Designing an antibody against human PPT2

The antibody covers a patch of the human lysosomal thioesterase PPT2 where loops meet stretches of helix and strand. This surface offers aromatic and proline rings, exposed backbone groups and a scattering of charges. Every gain, loss or tie described here, like every structure, is estimated by computation rather than measured.

Target sequence: SYKPVIVVHGLFDSSYSFRHLLEYINETHPGTVVTVLDLFDGRESLRPLWEQVQGFREAVVPIMAKAPQGVHLICYSQGGLVCRALLSVMDDHNVDSFISLSSPQMGQYGDTDYLKWLFPTSMRSNLYRICYSPWGQEFSICNYWHDPHHDDLYLNASSFLALINGERDHPNATVWRKNFLRVGHLVLIGGPDDGVITPWQSSFFGFYDANETVLEMEEQLVYLRDSFGLKTLLARGAIVRCPMAGISHTAWHSNRTLYETCIEPWLS

Starting antibody Fv: VH: QVQLVQSGAEVKKPGSSVKVSCKASGGTFSNYAISWVRQAPGQGLEYLGYIIPEYGTANYNEKFKGRVTITADKSTSTAYMELSSLRSEDTAVYYCARGSKWYDSTPYYMDVWGQGTMVTVSS VL: DVVMTQSPLSLPVTLGQPASISCRSSQSLVHSDGNTYLYWFQQRPGQSPRRLIYKVSNRDSGVPDRFSGSGSGTDFTLKISRVEAEDVGVYYCMQGTYWPPTFGQGTKLEIK

Antibody residues carry H: for the heavy chain or L: for the light chain, and residues without a prefix belong to PPT2. Numbering is sequential along each chain. Each candidate is made from the baseline, the best design so far, and compared with it.

The first candidate, H:Tyr103→Phe + H:Thr106→Leu, ranks better than the starting design. Both positions lie in CDR-H3. H:Phe103 keeps the backbone hydrogen bond to Gln201 and the contact with Glu216, and now also rests against Gln201, Val214 and Leu215. H:Leu106 leans on Pro192, which threonine only grazed. Less polar side chains plausibly suit these largely nonpolar neighbours, although neither mutation is tested alone. This candidate becomes the baseline.

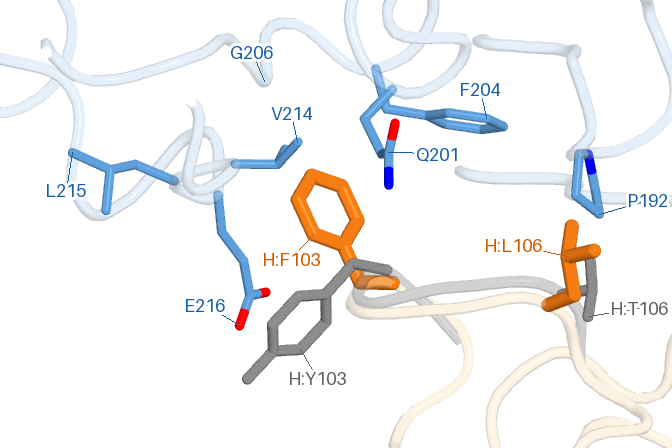
H:Tyr103→Phe + H:Thr106→Leu near Pro192, Gln201, Val214, Leu215 and Glu216, with old side chains in gray, new ones in orange and target residues in blue. In every panel, a dashed line is a polar contact in that particular model; the description keeps to bonds found in a majority of the models.

H:Phe103→Leu + H:Leu106→Thr scores far below the baseline. The model cannot place this antibody reliably, so there are no new contacts to inspect. Leucine may be a poor substitute for the flat ring lying along Val214 to Glu216, but the leucine that met Pro192 is removed too. The candidate is dropped.

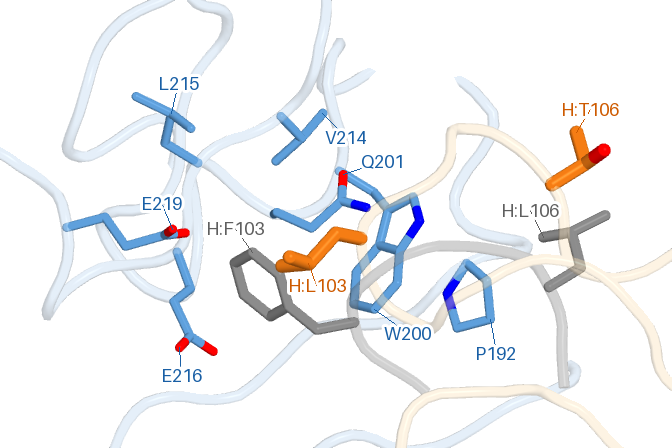
H:Phe103→Leu + H:Leu106→Thr, shown with Pro192, Trp200, Gln201, Val214, Leu215 and Glu216.

With H:Asp104→Gly + H:Leu106→Thr, the result is a large predicted loss. H:Asp104 only brushed Gln201, H:Leu106 lay against Pro192, and neither replacement holds a lasting contact. Glycine allows extra backbone freedom and may unsettle CDR-H3, though this is an inference and the two effects cannot be separated. The baseline stands.

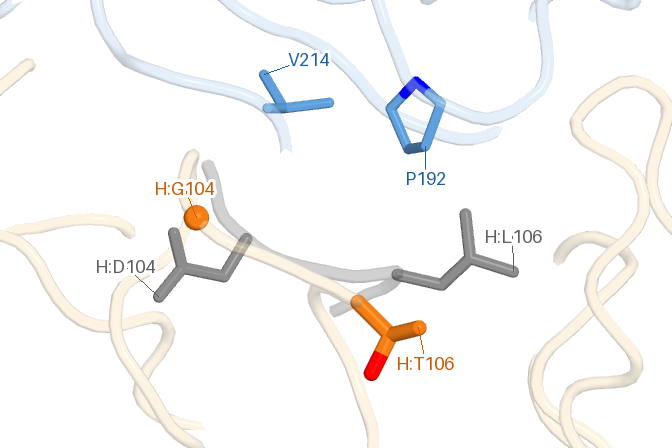
H:Asp104→Gly + H:Leu106→Thr, shown with Pro192 and Val214.

The candidate H:Ala33→Tyr + H:Leu106→Thr + L:His31→Arg + L:Ser32→Phe ranks far higher than the baseline. In CDR-H1, H:Tyr33 reaches Ala245, where alanine had no stable partner. In CDR-L1, L:His31 merely skimmed Pro192, whereas L:Arg31 hydrogen-bonds to its backbone and forms a salt bridge with Asp193. A long, positive side chain is well suited to a backbone carbonyl beside an acid. L:Phe32 stays against Gly195 but gives up the serine's hydrogen bond to that backbone.

H:Thr106 loses the Pro192 contact, so leucine is dispensable in this setting. That suggests the two preceding losses owe more to the mutations at H:103 and H:104. No single mutation can claim the present gain, and all four pass into the new baseline.

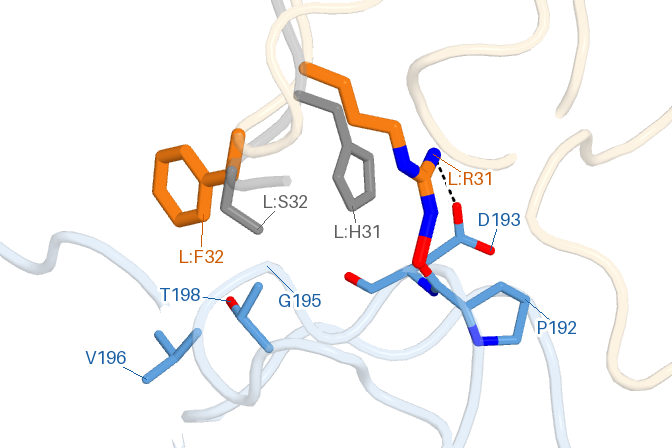
L:His31→Arg + L:Ser32→Phe beside Pro192, Asp193, Gly195, Val196 and Thr198.

L:Phe32→Tyr + L:Asp33→Glu ranks about level with the baseline. The tyrosine retains Gly195, adds Val196 and hydrogen-bonds to the Ile197 backbone. Its CDR-L1 neighbour L:Glu33 just reaches Arg124, Thr198 and Tyr208, where aspartate held nothing. However, the salt bridge from L:Arg31 to Asp193 disappears, which may offset these additions. Neither mutation is kept.

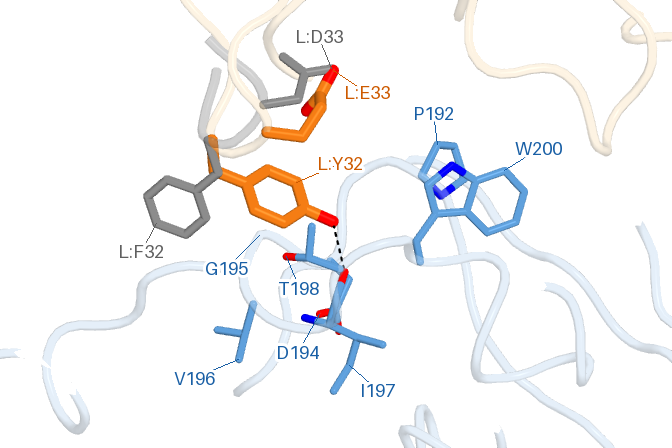
L:Phe32→Tyr + L:Asp33→Glu near Gly195, Val196, Ile197 and Thr198.

With H:Trp102→Phe, the modelled interface deteriorates. This CDR-H3 tryptophan sits among Trp200, Phe204, Arg241 and Pro243, and the smaller ring keeps all but Arg241. Nearby, H:Pro107 replaces H:Tyr108 against Ala245. The loss belongs to this one mutation, but such modest shifts in contact do not establish its cause. Tryptophan stays.

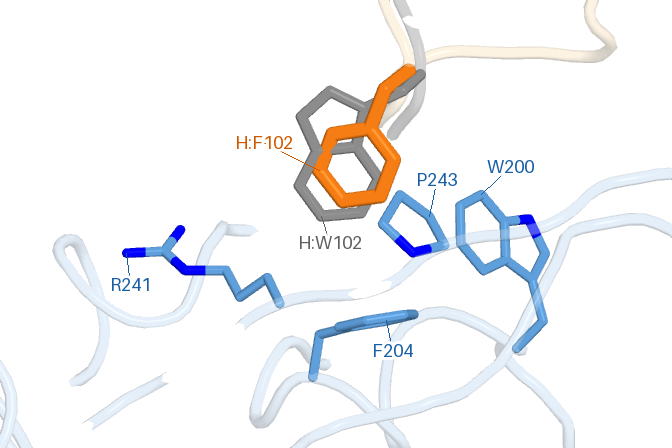
H:Trp102→Phe among Trp200, Phe204, Arg241 and Pro243.

H:Gly27→Tyr + H:Asn31→Thr + L:Phe32→Tyr leaves the ranking essentially unchanged. The two CDR-H1 positions make no persistent contact before or after. L:Tyr32 extends beyond Gly195 to Val196 and hydrogen-bonds to the backbone of Gly110, Asp111 and Thr112. Exposed polar groups must give up bonds to water when they pair, which may explain why this brings no advantage. The baseline is retained.

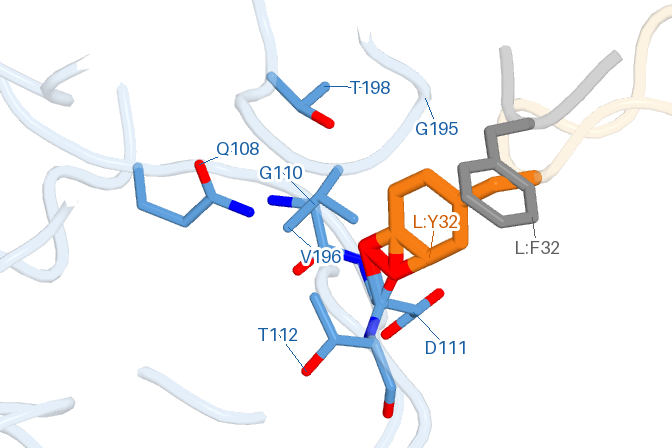
L:Phe32→Tyr with Gly110, Asp111, Thr112, Gly195 and Val196.

H:Gly56→Ser, in CDR-H2, brings no clear predicted gain or loss. Serine grazes Thr261, where glycine had no regular contact, while neighbouring H:Thr57 loses its hold on that same residue. The exchange seems to add little, and it is not carried forward.

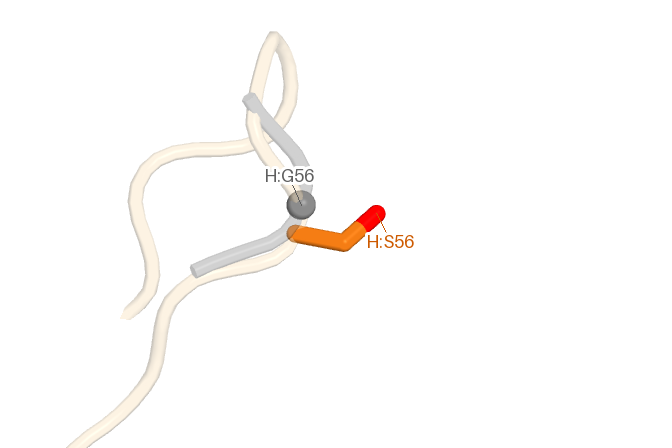
H:Gly56→Ser, with no target residue close enough to be drawn.

For H:Tyr50→Ile + L:Asp33→Glu + L:Tyr98→Arg, the outcome is a predicted gain. The direct contacts do not explain it. In CDR-H2, H:Tyr50 lay against Ala245 and hydrogen-bonded to its backbone, whereas isoleucine hardly reaches it. Neither L:33 nor L:98, in CDR-L3, engages the target consistently before or after.

Elsewhere, H:Ser105 gains a hydrogen bond to Trp200, H:Tyr108 leaves Ala245, and L:Phe32 moves from Gly195 to Gly110 and Asp111. The mutations may therefore act indirectly, by changing how the loops settle. All three enter the baseline together.

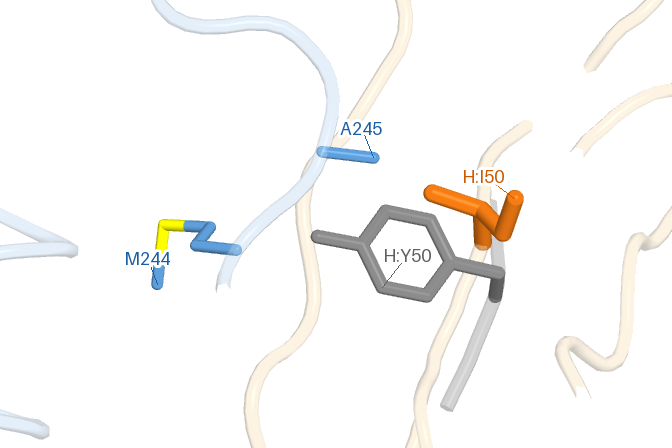
H:Tyr50→Ile beside Met244 and Ala245.

H:Asn31→Thr + L:Phe32→Tyr scores about the same as this new baseline. H:31 still has no stable partner. L:Tyr32 trades Gly110 and Asp111 for the stretch from Gly195 to Thr198, bonding to the Ile197 backbone, while H:Ser105 loses its bond to Trp200. One set of contacts appears to replace another of similar worth, and the candidate is set aside.

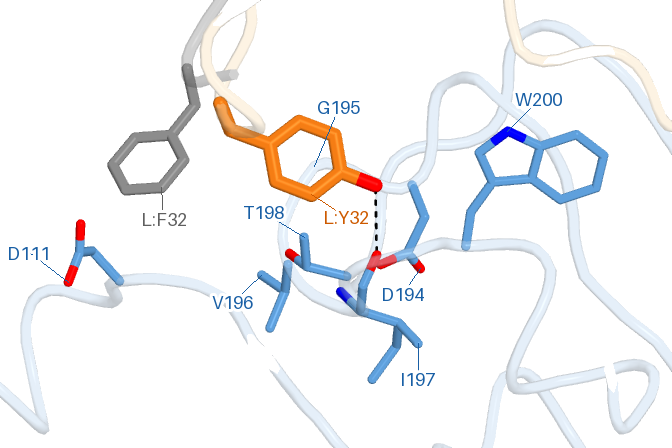
L:Phe32→Tyr near Asp111, Gly195, Val196, Ile197 and Thr198.

Tested alone, H:Gly27→Tyr ranks neither clearly higher nor lower. Like the glycine, the large ring finds no lasting contact with PPT2, and the accompanying shifts in CDR-L1 bring no net benefit. Glycine remains.

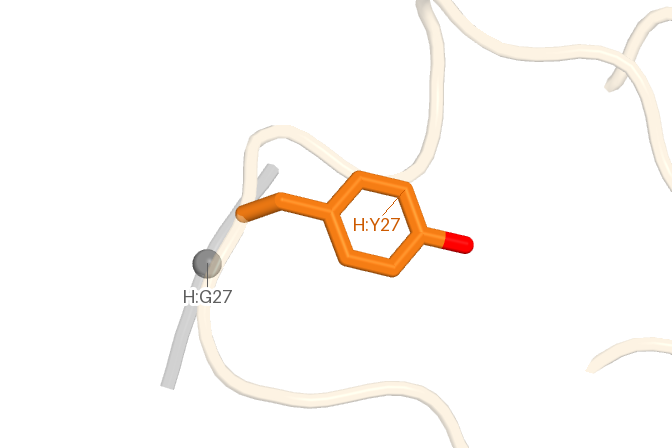
H:Gly27→Tyr, with no target residue near enough to appear.

H:Gly56→Ser + L:Phe32→Tyr + L:Glu33→Thr roughly ties with the baseline. H:56 skims Thr261 with either residue, and L:Thr33 acquires only a glancing contact with Thr198. L:Tyr32 shifts from Gly110 and Asp111 to Asp111 and Thr112, hydrogen-bonding to their backbone. Again the added bonds do not lift the ranking, and nothing is adopted.

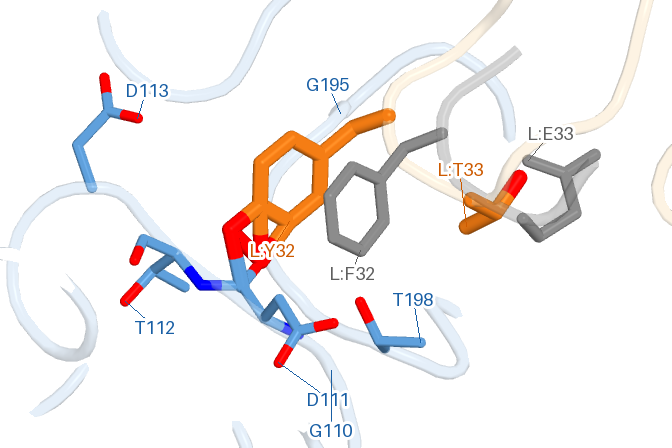
L:Phe32→Tyr + L:Glu33→Thr near Gly110, Asp111, Thr112 and Thr198.

L:Phe32→Tyr by itself scores on a par with the baseline. The ring leaves Gly110 and Asp111 for Gly195 and Thr198, with a hydrogen bond to the Ile197 backbone, and L:Arg31 loses its salt bridge. Across candidates this tyrosine settles in different places with the same outcome, suggesting that its hydroxyl has no strongly preferred partner. Phenylalanine is kept.

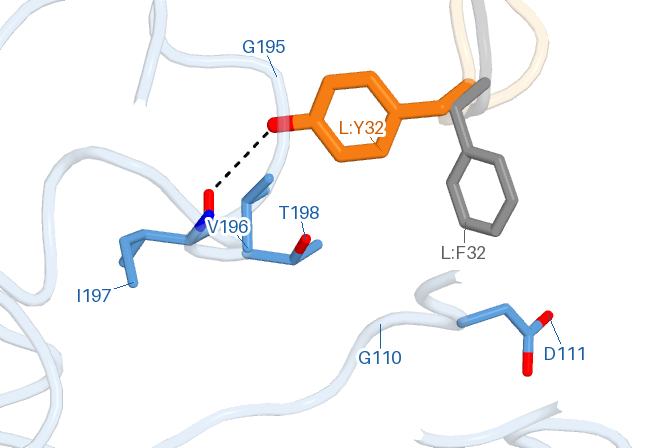
L:Phe32→Tyr with Gly110, Asp111, Gly195, Ile197 and Thr198.

H:Trp102→Val makes no appreciable difference to the ranking. Valine keeps Pro243 but loses Trp200, Phe204 and Arg241. Meanwhile H:Phe103 moves from Val214 and Leu215 to Trp200, H:Tyr33 gains Pro192 and H:Asn59 gains Met244. This rearrangement, not seen with phenylalanine at H:102, may compensate for the missing bulk. Size alone cannot explain the results at this position. The baseline keeps tryptophan.

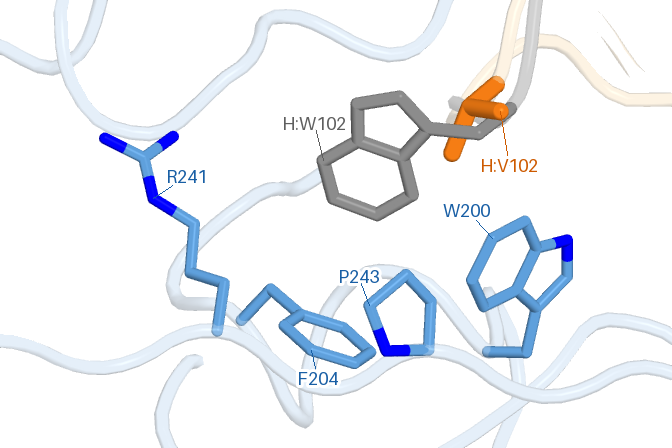
H:Trp102→Val among Trp200, Phe204, Arg241 and Pro243.

The best design overall is thus the starting antibody with H:Ala33→Tyr + H:Tyr50→Ile + H:Tyr103→Phe + L:His31→Arg + L:Ser32→Phe + L:Asp33→Glu + L:Tyr98→Arg. It ranks far better than the start, and its interface is predicted with confidence.

Final sequence: VH: QVQLVQSGAEVKKPGSSVKVSCKASGGTFSNYYISWVRQAPGQGLEYLGIIIPEYGTANYNEKFKGRVTITADKSTSTAYMELSSLRSEDTAVYYCARGSKWFDSTPYYMDVWGQGTMVTVSS VL: DVVMTQSPLSLPVTLGQPASISCRSSQSLVRFEGNTYLYWFQQRPGQSPRRLIYKVSNRDSGVPDRFSGSGSGTDFTLKISRVEAEDVGVYYCMQGTRWPPTFGQGTKLEIK

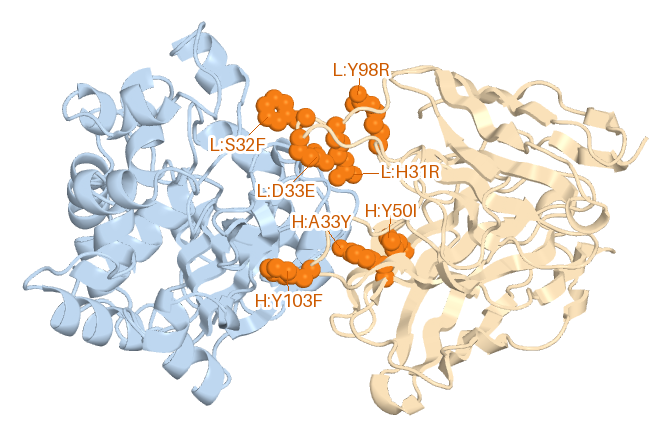
The whole final complex, with PPT2 in pale blue, the antibody in pale orange and side chains that differ from the start as orange spheres.

On this surface, the predictions favor an aromatic CDR-H3 supported by polar contacts. Phenylalanine at H:103 lies along Val214 to Glu216, and tryptophan at H:102 spans Trp200, Phe204, Arg241 and Pro243, although valine is tolerated there. The hydroxyl-bearing H:Ser105 and H:Tyr108 bond to Trp200 and Gln201, and to Asp193, respectively. In CDR-H2, H:Ile52 and H:Tyr55 cover Pro243, while H:Thr57 and H:Asn59 bond to target backbone. These supporting residues are never varied, so their alternatives are unknown.

The favored combinations also include arginine at L:31 facing Asp193, either phenylalanine or tyrosine at L:32, tyrosine at H:33 and isoleucine at H:50, though their separate contributions are unresolved. The predictions argue against phenylalanine at H:102 and, less certainly because each comes with a second mutation, against leucine at H:103 and glycine at H:104. They show no reward for added bulk at H:27 or for extra hydroxyl groups at H:56 and L:32.